The target is an acyl-CoA thioesterase from Halobacteriales.

Target sequence: MTATAPESRASVRLEESYTETSEVVMPTAGRGAPRYGRAGDAREAATNNLGRALGRWVLHRMDICGAIAARRFSRGQVVTAAIEGVDVHAPIDLGDIAVVTGYVYDIGHTSMDVRVDVRAERPGDGETRETASSDLTFVAIDADGESRPVPRLRCRSQREHDLMARGIDA

Starting minibinder sequence: MNFNVKPSKEQMKLILKLVNAKSLEEFKEIMDELVKVIDSEDLFEFVLAKVWDMPDEFYNYALERYEEWVEEQRAQ

Predicted structure:
Amino acid sequence: MTATAPESRASVRLEESYTETSEVVMPTAGRGAPRYGRAGDAREAATNNLGRALGRWVLHRMDICGAIAARRFSRGQVVTAAIEGVDVHAPIDLGDIAVVTGYVYDIGHTSMDVRVDVRAERPGDGETRETASSDLTFVAIDADGESRPVPRLRCRSQREHDLMARGIDA
Amino acid sequence: MNFNVKPSKEQMKLILKLVNAKSLEEFKEIMDELVKVIDSEDLFEFVLAKVWDMPDEFYNYALERYEEWVEEQRAQ
């Protein structure tokens, strides 16, 4: 019997791409320069534009989470092709836990649209609030950096249909 | 707040080279090239977001280029 299995994945469920990452928003030292560990820059945000400084850190977190979701979906390397409409709903406070979720809700031939949401969890009382959301587009690439086809997207459960609708509606 | 970034193929190629730089010297060279083709503040913010986790001397070099770039845009 031949040991080589054919490429069997013709479709991937939305839920298989679902990714959650968490990070504590920690202070930075100095004049707004990032520190090792790279918690949000509270001083920079307070002096220039609170949302803007935190935006870089939040954007970084969203890109990581989205990339993981896209890698899980496509089973390979990906690159960020676009970030659209970062919508900031509320500030993220220093010391909060930023919880980021991402999932693939639509595809092209080589591309994946990923909905990314950020919520802030206050450590003292466990209350959470939605703070930011965005749609990111990733392209699957091969080892040579050339684009490659992605699997088809499949939704089976009501939860997956609801999640897909949230991404499309965004 | 409307943040939108769609890097061109050239821009994305340089960003990927930047995040994969093996030394500070290489990083600086790539960053200087990238600055020449950055055409929006949102794209520069995306670059800073991409290199956020790199060592401080890498990130701070990029941040200094960002601050210079912004100042140059205001002078024009």

All structures and binding outcomes here are computed, and none has been checked by experiment.

The first mutant is E41->Q/E45->R, both in the binder's third helix. E41 has no steady target contact, while E45 lies against target R56 and forms a salt bridge with it. Predicted binding is greatly reduced. Q41 stays out of contact, R45 rests against target G51, and binder K50 loses its hydrogen bond to target T80. Replacing an attractive charge beside R56 with a repulsive one is the likely cause.

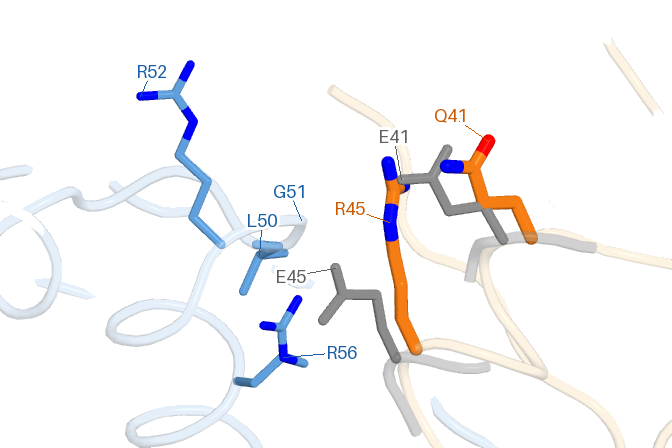
E45->R and E41->Q near target L50, G51, R52 and R56, with old side chains gray, new ones orange and target residues blue. Here and below, any dashes link polar atoms that lie close in one sampled model; a bond that most other predictions lack is treated as absent in the text.

In F46->Y/M54->F, the third-helix F46 sits against target T80 and I83, and the loop residue M54 has no lasting contact. The calculation disfavors the pair. Y46 adds contact with target D63 and hydrogen-bonds to T80, while F54 makes a backbone hydrogen bond with target R31. The binder shifts, its E67 pairing with target R35 and its K50 losing the bond to T80. These mostly added contacts do not explain the loss.

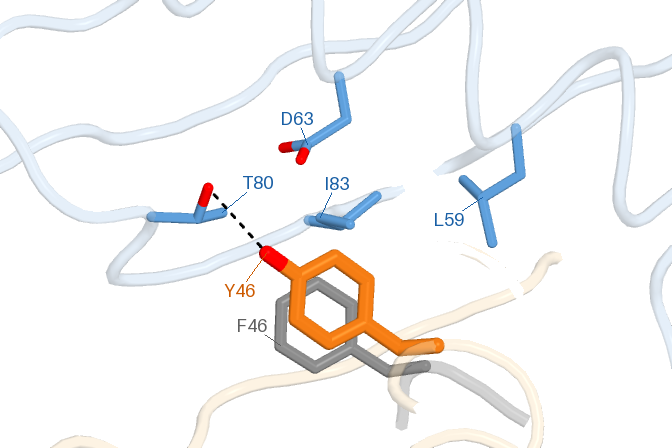
F46->Y with target L59, D63, T80 and I83.

E41->I/D53->G changes the non-contacting E41 and the loop residue D53, which touches and hydrogen-bonds to target H60. Predicted binding is improved, and this mutant becomes the working design. I41 makes no steady contact, G53 only grazes H60, and the pose moves. Glycine's flexibility or the removal of negative charge might help the binder settle, but the contacts show no clear cause.

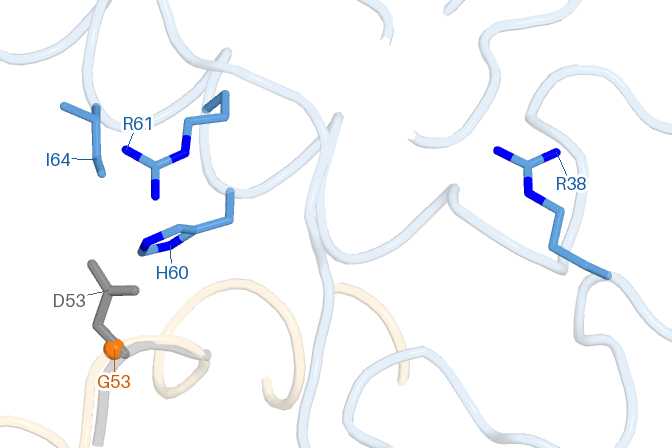
D53->G with target R38, H60, R61 and I64.

Next is K6->L/F46->D/A49->L. In the starting design, K6 on the binder's strand touches target A82; F46 covers target T80 and I83, and A49 nestles against target R56, L59 and H60, with a backbone hydrogen bond to H60. The result is a large predicted loss, and no reliable pose emerges. Aspartate probably suits the hydrophobic spot by I83 poorly, and leucine may not fit where alanine did.

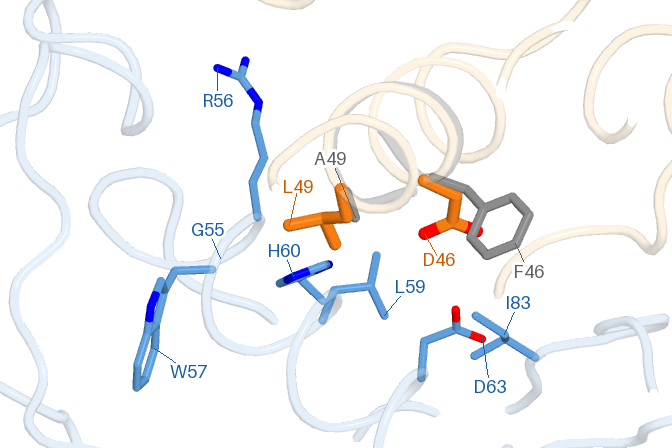
A49->L and F46->D laid onto the earlier pose, with target G55, R56, W57, L59, H60, D63 and I83.

N4->Y/W52->L replaces a strand residue that hydrogen-bonds to the backbone of target G85, and a loop tryptophan lying against target R31, R56, W57 and H60. Predicted binding is essentially unchanged, so the working design stays. Y4 leans on target E84. L52 keeps the tryptophan's backbone bond to R31 and its contacts except R56, and in the shifted pose binder L63 reaches target R35. Leucine seems able to cover much of the same surface.

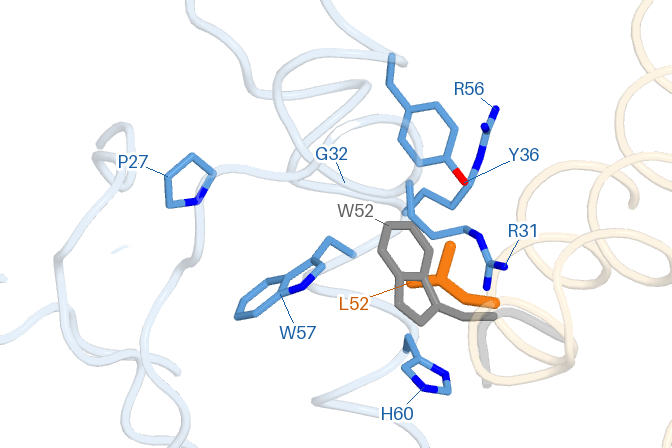
W52->L with target P27, R31, G32, Y36, R56, W57 and H60.

M12->W/E45->I/K50->H alters M12, which touches target V79 from the first helix, along with E45 and K50, which form salt bridges with target R56 and D63. K50 also hydrogen-bonds to target T80. The swaps are predicted to impair binding severely, and the binder cannot be placed with confidence. Giving up both charge pairs is a plausible reason, though the bulky tryptophan could contribute.

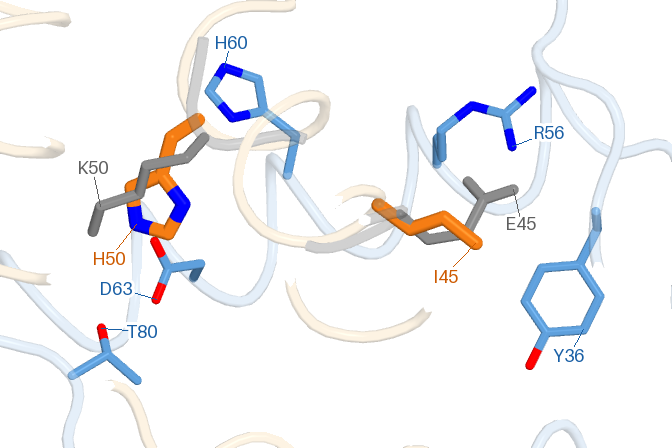
K50->H and E45->I with target Y36, R56, H60, D63 and T80.

In L48->A/K50->R/D56->A, binder L48 rests on target R56, K50 engages target D63 and T80, and the fourth-helix D56 pairs with target R31. The calculation strongly disfavors this mutant and finds no dependable pose. Arginine preserves the charge at 50, so its different shape, the trimmed side chains at 48 and 56, or their combination may be responsible.

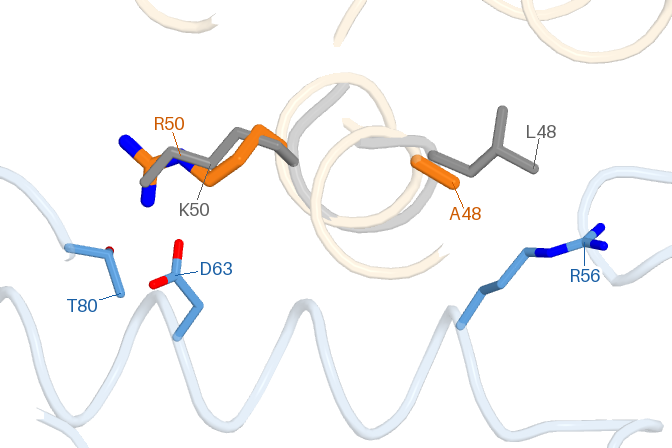
K50->R and L48->A laid onto the earlier pose, with target R56, D63 and T80.

N2->K/P7->I/F46->Y changes N2 and P7, which only brush target V86 and A81 respectively, and F46, beside target T80 and I83. This brings a predicted gain, and all three swaps enter the working design. K2 remains peripheral. I7 lies against T80 and A81 and forms a backbone hydrogen bond with A81, while Y46 keeps the ring contacts and hydrogen-bonds to T80 and target D63. Binder M12 gains contact with A81, although K6 leaves target A82 and A49 loosens against target H60.

Unlike proline, isoleucine has a backbone NH to donate, which probably extends the pairing between binder and target strands. Tyrosine may help too, but it also appeared in the disfavored mutant with M54->F, so its own contribution is uncertain.

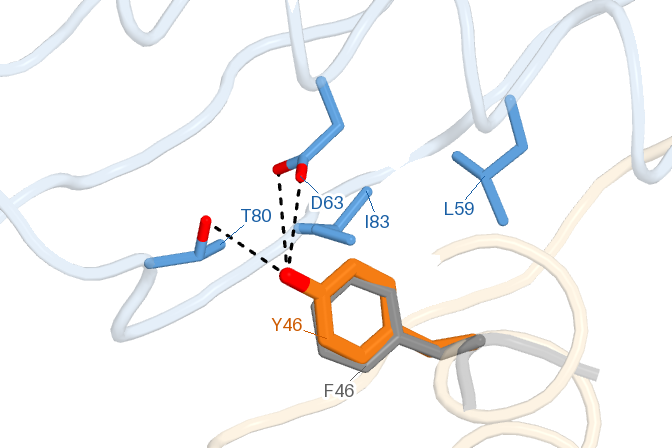
F46->Y with target L59, D63, T80 and I83.

F3->Y/Y46->W enlarges two aromatic residues. F3 sits among target L59, I83 and V86 and pairs its backbone with target G85; Y46 contacts I83 and hydrogen-bonds to target D63 and T80. Predicted binding drops sharply. Y3 keeps the backbone bond but loses I83, and W46 reaches L59 but makes neither of tyrosine's hydrogen bonds. A hydroxyl may be unwelcome in the greasy site at 3, and tryptophan may fit less well at 46.

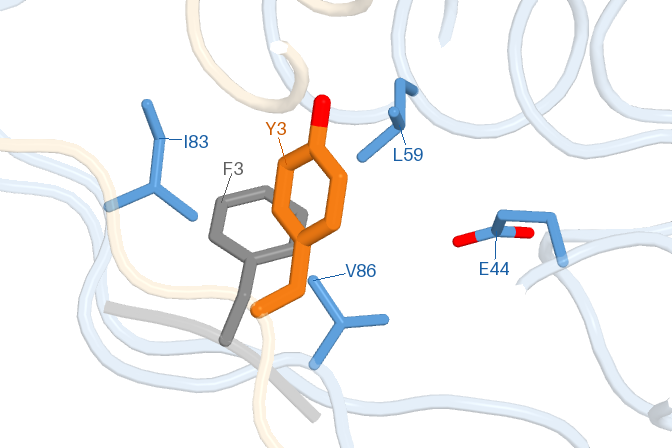
F3->Y with target E44, L59, I83 and V86.

The next mutant is N4->S/G53->D/D56->E. N4 bonds to the backbone of target G85, G53 skims target H60, and D56 pairs with target R31. There is no appreciable change in predicted binding, and the swaps are not kept. S4 hydrogen-bonds to target E84, D53 bonds to H60 and forms a salt bridge with target R61, and binder A49 again lies against H60. E56 has no steady contact, so gains and losses may cancel.

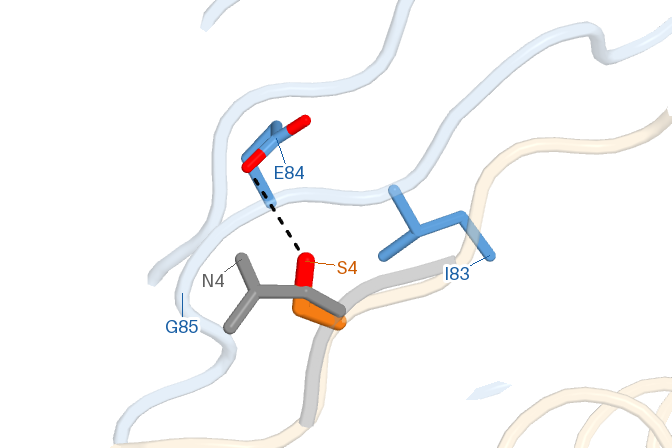
N4->S with target I83, E84 and G85.

D56->P/Y59->I/L63->M falls entirely in the binder's fourth helix. D56 pairs with target R31, Y59 lies against R31 and hydrogen-bonds to target R56, and L63 hardly reaches R56. A large predicted loss follows. P56 and I59 both lose steady contact, while M63 settles against R56. Since the previous mutant tolerated losing the D56 salt bridge, the missing tyrosine or proline's effect on the helix may matter more.

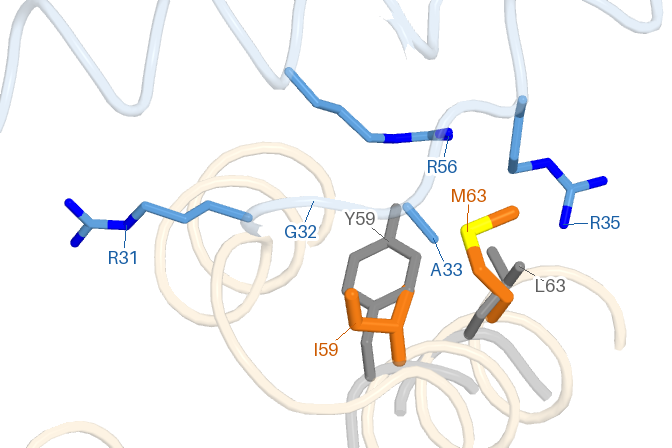
Y59->I and L63->M with target R31, G32, A33, R35 and R56.

F3->N/K50->S replaces the ring lodged among target L59, I83 and V86 and the lysine paired with target D63. The calculation heavily disfavors it, leaving the pose undetermined. Small polar side chains can supply neither the hydrophobic burial nor the positive charge, and either omission could be costly.

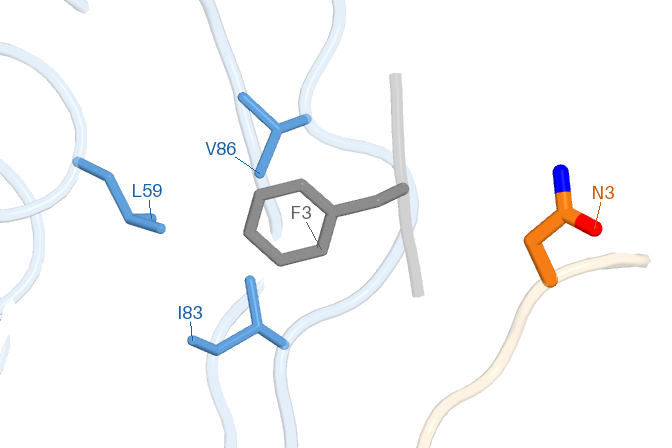
F3->N laid onto the earlier pose, with target L59, I83 and V86.

In K50->M/Y59->D, the old lysine pairs with target D63, and the old tyrosine contacts target R31 and R56. Predicted binding is much reduced. M50 touches target H60 and D63 without a charge pair, and D59 forms salt bridges with target R43 and R56. The binder moves and gains some contacts, but E45 loses its salt bridge with R56 and A49 its backbone bond to H60. The new charge pairs seem to come at the expense of the third helix's hold.

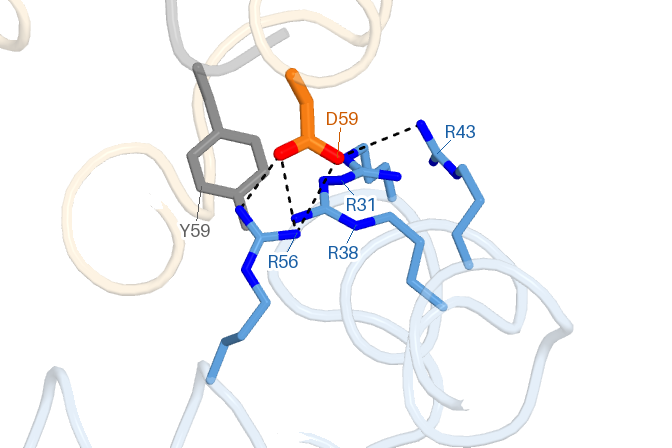
Y59->D with target R31, R38, R43 and R56.

M12->R/K22->S/G53->D changes M12, against target V79 and A81, the non-contacting loop residue K22, and G53, at the edge of target H60. The mutant is predicted to improve binding and becomes the working design. R12 keeps methionine's contacts, presumably through its long aliphatic stem, and S22 stays off the target. D53 hydrogen-bonds to H60 and pairs with target R61, and binder A49 regains its packing against H60. The same D53 contacts appeared in a neutral mutant that lost the D56 salt bridge; having both may help, though no swap is isolated.

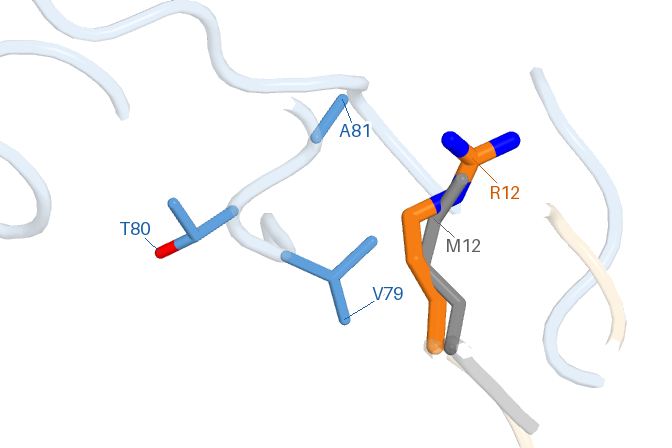
M12->R with target V79, T80 and A81.

R12->K/E45->D/D56->N makes conservative swaps at R12, which lies on target V79 and A81, and at E45 and D56, paired with target R56 and R31. Predicted binding falls steeply. K12 merely grazes target I83, D45 keeps its salt bridge, and N56 hydrogen-bonds to target R31 and R43. The pose shifts, breaking the links from binder D53 to target R61 and from binder Y59 to R56. Side-chain reach, as well as charge, appears to matter.

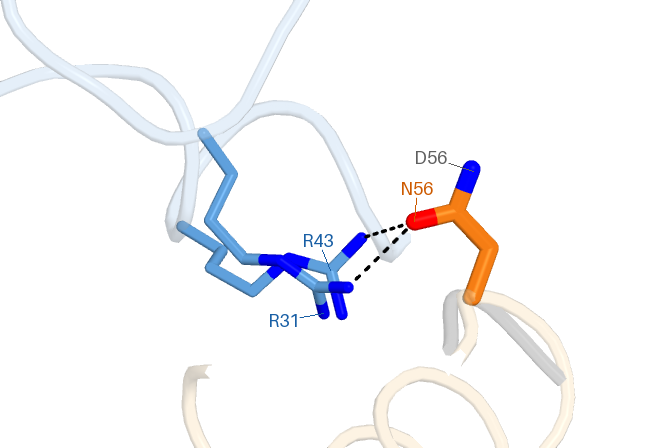
D56->N with target R31 and R43, the old binder laid onto the new pose.

Next comes K2->Y/Y46->G/D56->E. K2 now forms a salt bridge with target D87, Y46 contacts target D63, T80 and I83, and D56 pairs with target R31. The predicted loss is large. In a shifted pose, Y2 lies on target G85 and D87, G46 scarcely touches target L59, and E56 has no steady partner. Removing the central ring is the likeliest cause, since D56->E was tolerated in an earlier combination.

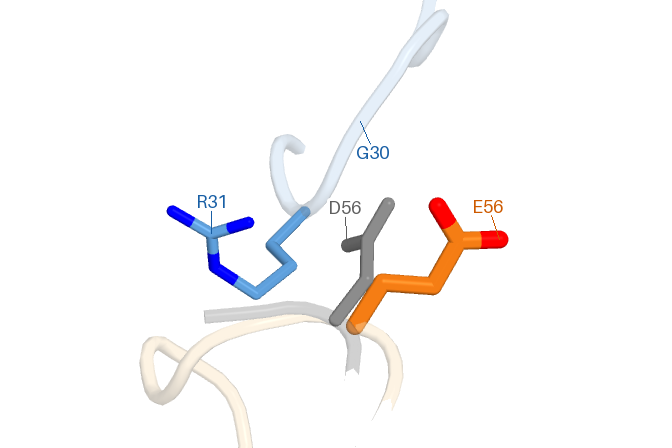
D56->E with target G30 and R31.

In K2->H/L16->V/E45->V, K2 and E45 pair with target D87 and R56, and the first-helix L16 touches target V79. The calculation disfavors the mutant. The binder shifts, H2 loses contact, V16 only just reaches V79, and V45 brushes target L50, R56 and L59. Lost charge pairs and a shorter hydrophobic side chain probably share the cost.

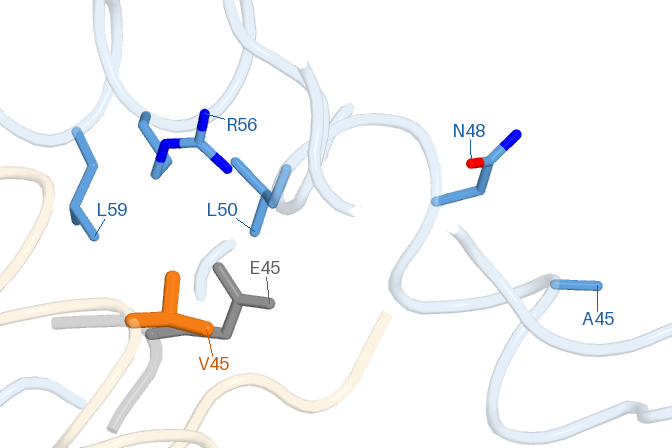
E45->V with target A45, N48, L50, R56 and L59.

K6->R/K9->Y/D56->H changes K6, lightly touching target A81, A82 and E84, along with K9 and D56, paired with target E146 and R31. It is predicted to impair binding greatly. R6 gains a salt bridge with E84, Y9 hydrogen-bonds to E146, and H56 loses contact. As the pose moves, binder F3 loses target I83 and its backbone bond to target G85, and binder E45 parts from target R56. The new salt bridge apparently cannot offset these displaced anchors.

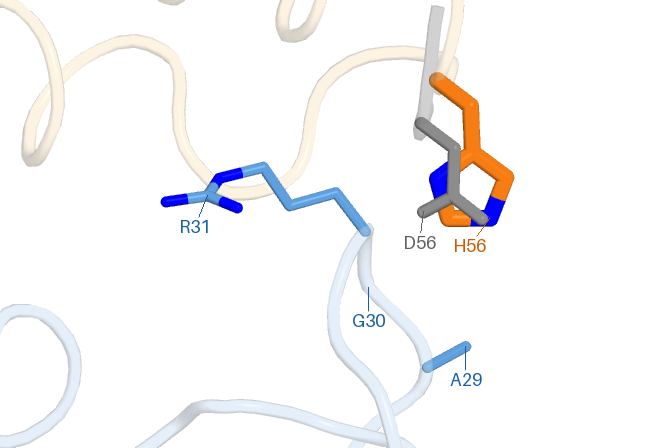
D56->H with target A29, G30 and R31.

The best design overall carries N2->K/P7->I/M12->R/K22->S/E41->I/F46->Y, with position 53 back at aspartate. Its predicted binding is greatly improved over the start, and its interface is modelled with confidence.

Final sequence: MKFNVKISKEQRKLILKLVNASSLEEFKEIMDELVKVIDSIDLFEYVLAKVWDMPDEFYNYALERYEEWVEEQRAQ

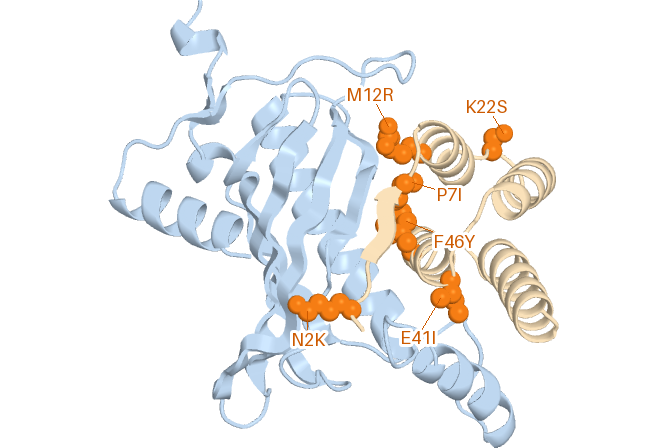
The final complex, with the target pale blue, the binder pale orange and side chains that differ from the start as orange spheres.

The predictions favor a binder that pairs its backbone with target A81, I83 and G85 through positions 7, 5 and 3. They favor phenylalanine at 3, among target L59, I83 and V86, and isoleucine over proline at 7. Arginine at 12 and leucine at 16 cover target V79. On the third helix, the preferred set is tyrosine at 46 against target D63, T80 and I83, leucine at 48, and a small alanine at 49.

Around this core, the favored design matches charges: binder E45, D53 and D56 face target R56, R61 and R31, while binder K50 faces D63, K2 faces D87, and K9 and K13 face E146. Binder W52 and Y59 add aromatic cover near R56 and R31, though positions 4 and 52 appear to tolerate some change. Because swaps came in groups, individual preferences remain inferences. The calculations argue against replacing F3, E45, K50 or Y59, against removing or enlarging the ring at 46, and against adding salt bridges that displace the existing anchors.